Scientist: The target is the B5 domain of the phenylalanine--tRNA ligase beta subunit from Lactobacillus johnsonii: RNPSVVKTTVSYINKVLGTELSRAEMEKIFDQLGFTVAGSEDELVVTIPNRRWDISIPADLVEEVGRIYGYDNLKS

The starting minibinder is: SIEDEVEAMERRLQAYLDDMPRFVREVEAAGLGRGGKREAAQEYQRRLDRFFEMYAEYARLRRALRAERLAAQ

Predicted structure:
């Protein structure tokens, strides 16, 4: 089974969640999840390990960042 | 089919999600006063809450599809 690749941006995720996470902070979250991050500047090209069959679209990444960051810490 | 339901929900979820950055850009461009900013923050929070509700439903459907596919193996 081929690993999924999900493309999104730092600004997209931040605008949806109401956060101001840096690229480095998002990369740390993805690294903790076992995801590999490529791309430059605002671009996130995220490779998902096969064990995470449940991650395939940008909405999945938004949810994972929100969950790790913590709903209690999210702002409108 | 459950596959069709998953695909339809995925499209709705992504469309809803893509609309959020647009909403934020429109609010930023509007130059709102204090009362307008408060109303926009409330609307933003309602949209974020809705996203997570929709996502939970989507996640449930994807789990059901996976279970169906595994049972068919």
């Amino acid at each position: 089974r081929n690993p999924s690749v999900v493309k999104t941006t730092v600004s997209y995720i931040n605008k949806v969640l109401g956060t101001e996470l840096s690229r480095a902070e998002m990369e740390k979250i993805f690294d903790q999840l076992g995801f590999t991050v490529a791309g430059s500047e605002d671009e996130l090209v995220v490779t998902i390990p096969n064990r995470r069959w449940d991650i395939s679209i940008p909405a999945d990444l938004v949810e994972e960042v929100g969950r790790i960051y913590g709903y209690d810490n999210l702002k409108s | 089919s459950i596959e069709d339901e998953v695909e339809a929900m995925e499209r709705r979820l992504q469309a809803y999600l893509d609309d959020m950055p647009r909403f934020v850009r429109e609010v930023e461009a509007a130059g709102l006063g204090r009362g307008g900013k408060r109303e926009a923050a409330q609307e933003y929070q309602r949209r974020l809450d809705r996203f997570f509700e929709m996502y939970a439903e989507y996640a449930r459907l994807r789990r059901a599809l996976r279970a169906e596919r595994l049972a068919a193996q």

Every structure and outcome here is computed, and none is measured.

What happens with R62Y?

Colleague: Binder Arg62 forms a salt bridge with target Asp60 and hydrogen bonds to Ser56 and the backbone of Trp53 and Asp54. The variant ranks far lower. Tyr62 cannot be placed reliably, so contacts offer no explanation.

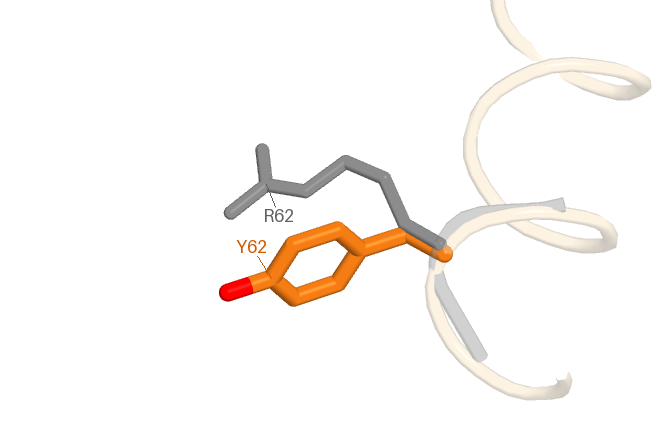
R62Y, with the old binder overlaid on the new pose: the old side chain is gray, the new one orange, and target residues, blue in close-ups, are too distant to appear. Only one of the repeated predictions is pictured each time, with dashes for its possible hydrogen bonds; some don't hold up in repeat predictions, and the text doesn't count them.

Scientist: And L48I, where the leucine rests against target Leu17?

Colleague: It is predicted to be deleterious. Ile48 keeps that contact, but binder Phe51 loses target Ala59. Branching nearer the backbone may disturb the surrounding packing.

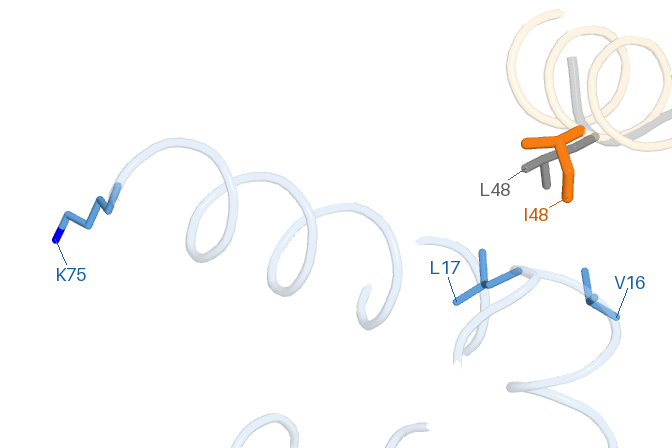
L48I beside target Val16, Leu17 and Lys75.

Scientist: What about F51M? That ring lies against target Ala59 and Val62.

Colleague: It is predicted to destabilize the complex greatly. The methionine's placement is uncertain, but a flexible chain may be a poor substitute for a broad ring on this nonpolar patch.

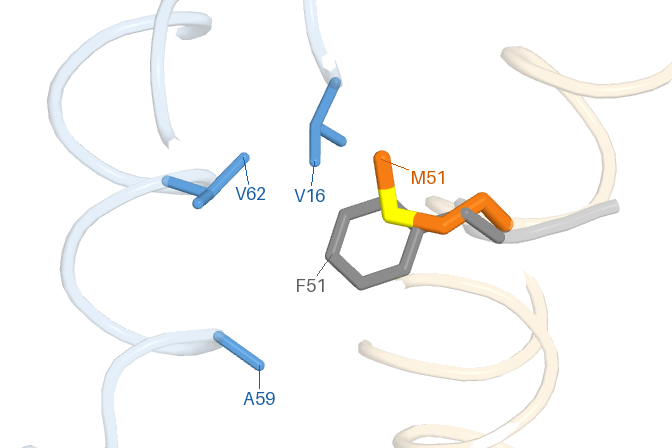
F51M with target Val16, Ala59 and Val62.

Scientist: How does R25D/R66H fare?

Colleague: Binder Arg25 has no consistent partner, while Arg66 leans on target Trp53. The pair ranks far higher and becomes the template, the design that subsequent replacements build on. Asp25 forms a salt bridge with target Lys15, and His66 stays against Trp53. Reversing a positive charge near a lysine plausibly helps, though neither replacement is tested alone.

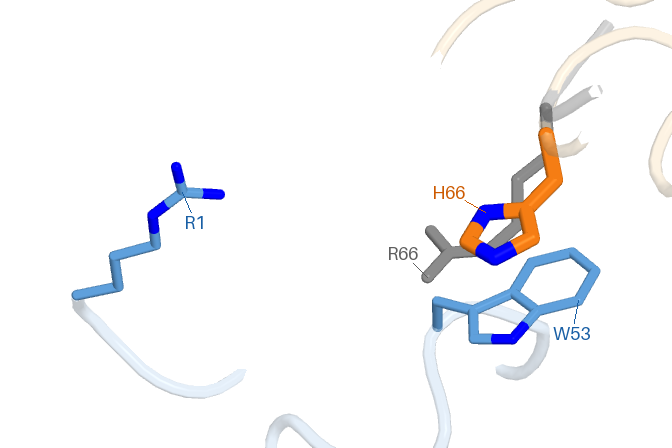
R66H with target Arg1 and Trp53.

Scientist: What does P21L/R62K do?

Colleague: Binder Pro21 touches target Tyr12, Lys15 and Val16, and Arg62 engages target Trp53, Asp54 and Asp60. The combination is predicted to be neutral, so the template stays. Leu21 has the same partners, and Lys62 keeps the salt bridge and the hydrogen bond to Asp54. Both may be adequate substitutes, or their effects may cancel.

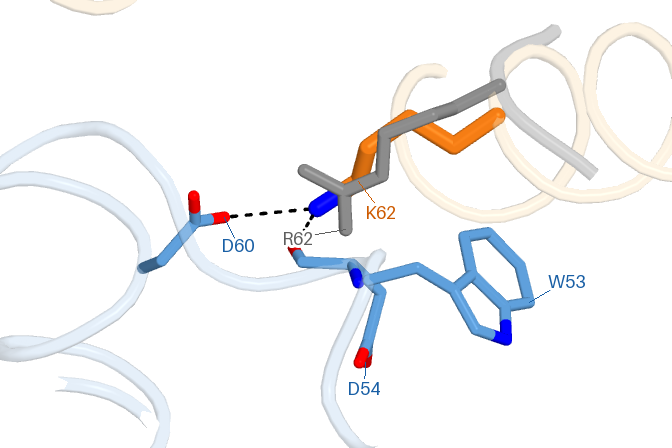
R62K with target Trp53, Asp54 and Asp60.

Scientist: And Q14A/R62H?

Colleague: Besides that same arginine, this changes binder Gln14, which touches target Pro58 and hydrogen bonds to Tyr12 and the Ala59 backbone. The design ranks lower. Ala14 only grazes Tyr12, while His62 lies against target Trp53 and Asp54 without the arginine's polar bonds. From this trial alone, either loss could be responsible.

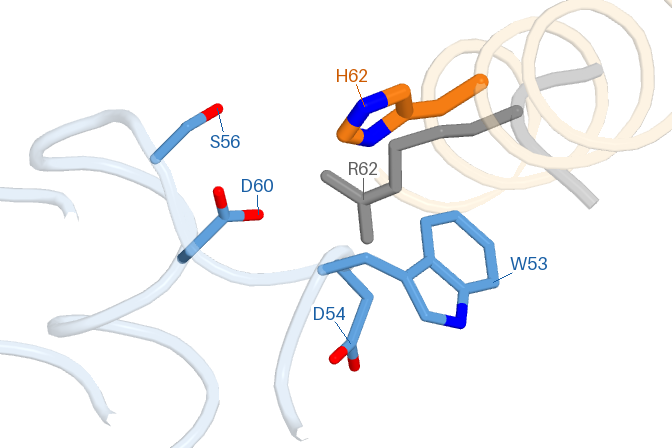
R62H with target Trp53, Asp54, Ser56 and Asp60.

Scientist: The binder's own Leu17 sits among target Tyr12, Val16, Ala59 and Val62. What comes of L17M?

Colleague: It is predicted to destabilize the complex. Met17 keeps those partners and adds target Pro58, but binder Leu13 and Gln14 lose contacts at Pro58 and Ala59. The longer chain may crowd its neighbours.

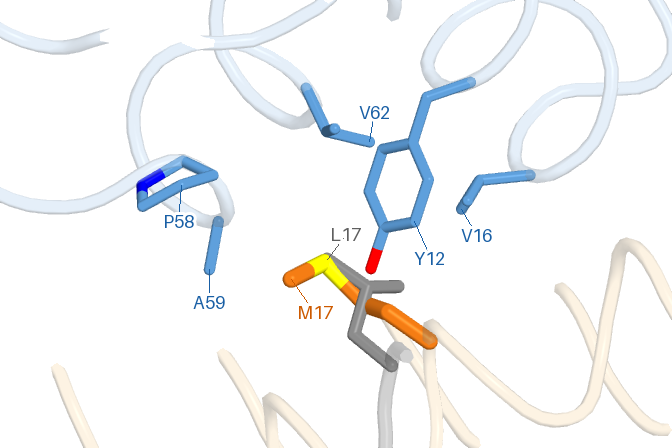
L17M among target Tyr12, Val16, Pro58, Ala59 and Val62.

Scientist: What about Y44H, on the second helix?

Colleague: The tyrosine hydrogen bonds to the backbone of target Val16, Leu17 and Gly18, where a helix ends. The replacement is predicted to be beneficial and joins the template. His44 bonds to the backbone of target Lys15 and Val16, and binder Leu48 regains target Leu17. A smaller side chain may let the helix settle more comfortably.

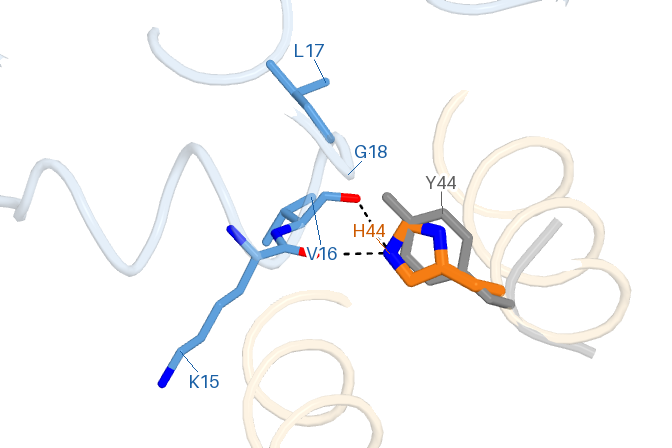
Y44H with target Lys15, Val16, Leu17 and Gly18.

Scientist: And L65R, where the leucine has no lasting target contact?

Colleague: The ranking hardly moves, and leucine stays. Arg65 finds no regular partner either, suggesting that this position lies outside the interface.

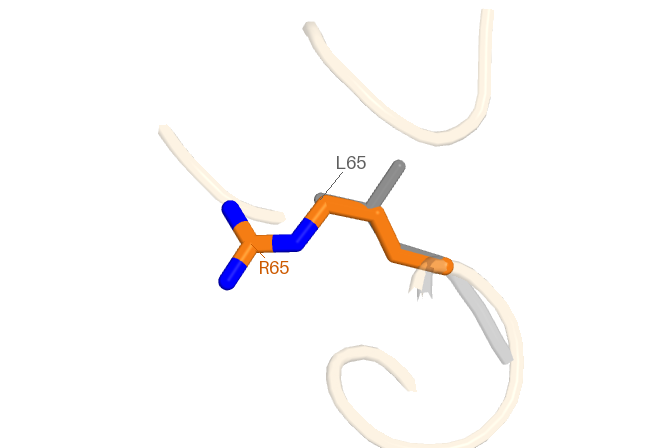
L65R, with no target residue near enough to draw.

Scientist: What does R62H do alone, given the arginine's salt bridge to target Asp60?

Colleague: It is predicted to be neutral and is not kept. His62 loses the bridge but still touches target Trp53 and Asp54, and binder His66 gains a hydrogen bond to Trp53. The bridge thus seems dispensable. That points to Q14A as the costly part of the earlier pair, although the template has since changed.

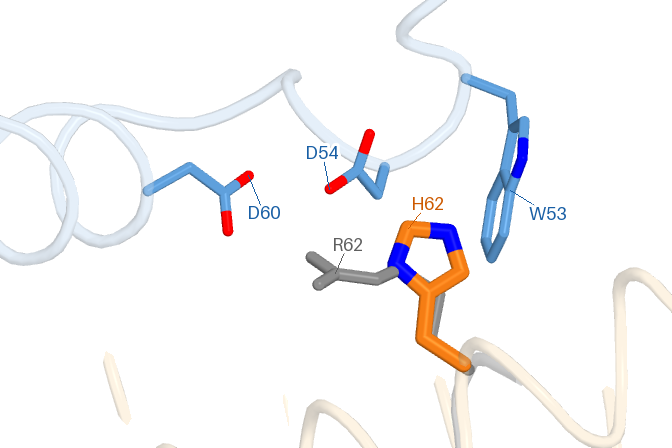
R62H with target Trp53, Asp54 and Asp60.

Scientist: Binder Glu10 lies against target Ile57. How does E10F rank?

Colleague: Lower than the template. Phe10 also touches Ile57, but binder Gln14 loses target Pro58 and Ala59, and binder Leu17 loses target Val62. The bulky ring might shift the first helix.

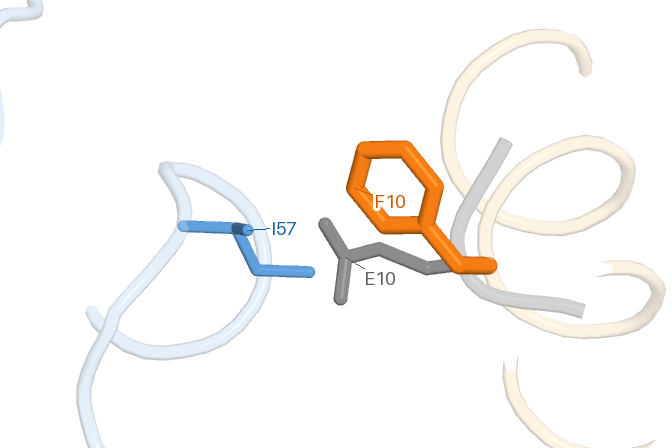
E10F beside target Ile57.

Scientist: And H66F, where the histidine meets target Trp53?

Colleague: It ranks about level, so histidine remains. Phe66 meets Trp53 too, suggesting that either ring serves. The same first-helix contacts disappear as with E10F, so those losses alone cannot explain that trial's result.

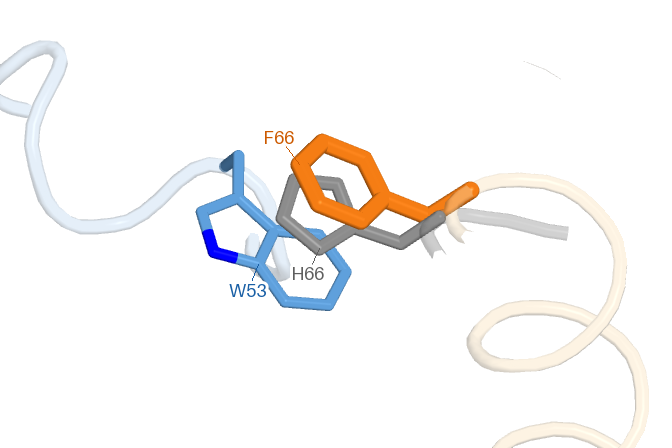
H66F beside target Trp53.

Scientist: What about H44S? The histidine bonds to the backbone of target Lys15 and Val16.

Colleague: Predicted stability is essentially unchanged, and the template keeps His44. Ser44 makes no persistent target contact. The advantage of Y44H therefore probably comes from removing tyrosine more than from the histidine's hydrogen bonds.

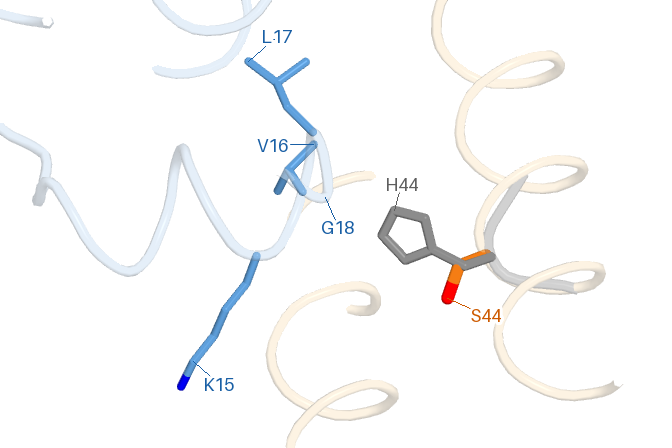
H44S with target Lys15, Val16, Leu17 and Gly18.

Scientist: Binder Leu48 now touches target Val16 and Leu17. What happens with L48F?

Colleague: It is predicted to be slightly deleterious. Phe48 keeps both and reaches target Tyr71, but binder Phe51 and Phe52 lose target Val62 and Glu63, respectively. As with isoleucine, a different shape seems to unsettle nearby packing.

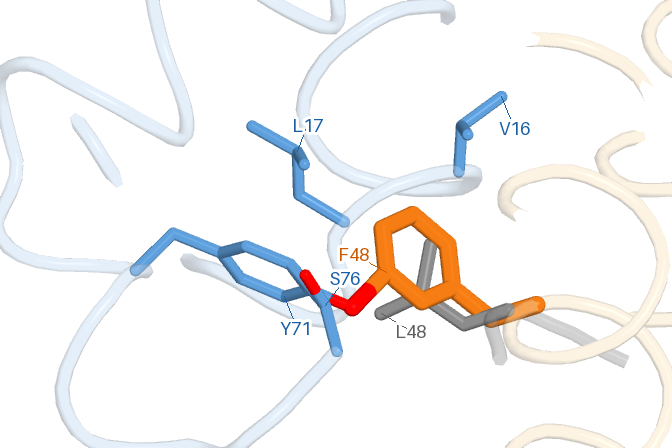
L48F with target Val16, Leu17, Tyr71 and Ser76.

Scientist: And F52W, at the ring resting on target Glu63?

Colleague: The predicted effect is neutral, so phenylalanine stays. Trp52 keeps Glu63 and adds target Leu17, while binder Leu48 loses target Val16, perhaps an even trade.

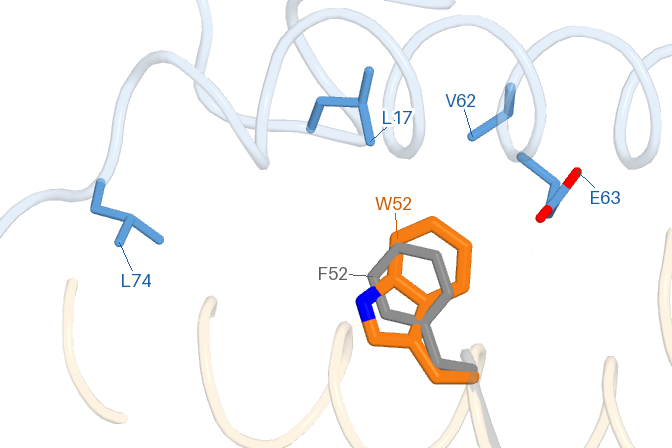
F52W with target Leu17, Val62, Glu63 and Leu74.

Scientist: How about P21V, where the proline contacts target Tyr12, Lys15 and Val16?

Colleague: This ranks slightly higher and becomes the template. Val21 touches only Tyr12 and Lys15, so the contacts do not explain the gain. Restoring the backbone hydrogen bond that proline cannot donate may help the helix, though any benefit is modest, and leucine shows none when paired with R62K.

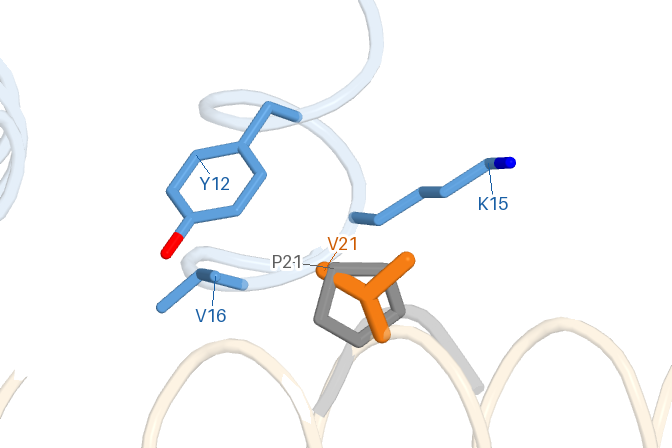
P21V with target Tyr12, Lys15 and Val16.

Scientist: What does Y55N/H66S do?

Colleague: Binder Tyr55 lies across target Asp60 and Glu63, hydrogen bonding to Asp60, and His66 rests on target Trp53. Together the replacements are predicted to destabilize the complex severely. Asn55 bonds to Glu63 but loses Asp60, Ser66 merely brushes Trp53, and binder Arg62 and Arg63 also lose that tryptophan. Removing both rings probably strips away useful packing, but their shares cannot be separated.

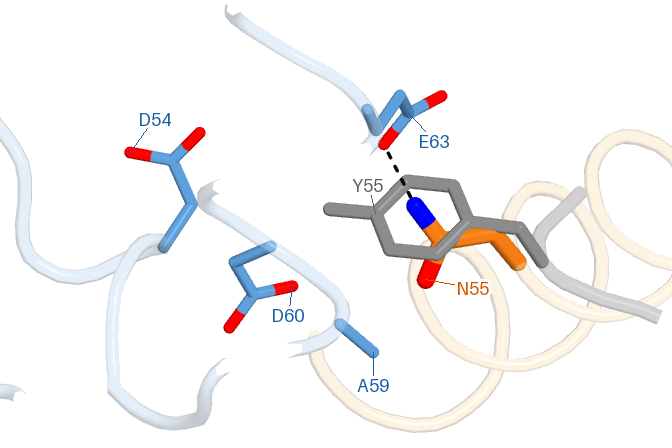
Y55N with target Asp54, Ala59, Asp60 and Glu63.

Scientist: Which design is best overall?

Colleague: The one carrying P21V/R25D/Y44H/R66H, which ranks far higher than the start and has a confidently predicted interface: SIEDEVEAMERRLQAYLDDMVRFVDEVEAAGLGRGGKREAAQEHQRRLDRFFEMYAEYARLRRALHAERLAAQ

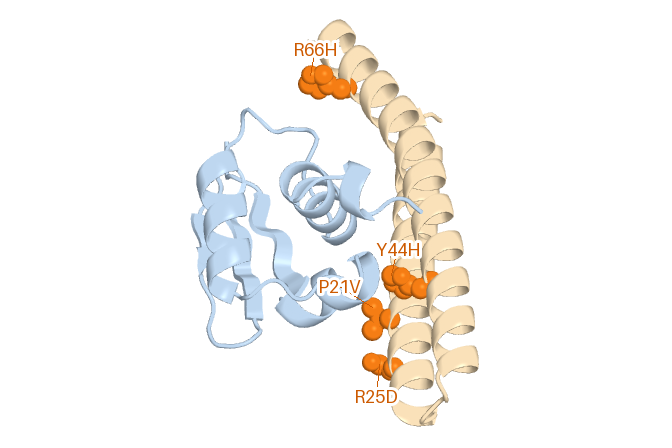
The final complex, with the target pale blue, the binder pale orange and side chains that differ from the start as orange spheres.

Scientist: So what does this target want from a binder?

Colleague: The predictions favor a closely fitted nonpolar core, with binder Leu17, Leu48 and Phe51 covering target Val16, Leu17, Ala59 and Val62. Around it, they favor binder Gln14 reaching the target backbone, Asp25 opposite target Lys15, Tyr55 over target Asp60, and a ring at 66 against target Trp53, although those preferences rest on paired replacements. Binder position 44 does better with something smaller than tyrosine, and valine has a slight edge over proline at 21. Position 62 accepts arginine, histidine and probably lysine, 52 accepts phenylalanine or tryptophan, and 65 takes leucine or arginine.

The predictions argue most strongly against tyrosine at 62, methionine at 51, and shrinking 55 and 66 together. They also disfavor phenylalanine at 10, methionine at 17, and isoleucine or, mildly, phenylalanine at 48. In the core, a side chain's fit appears to matter more than how many target residues it reaches.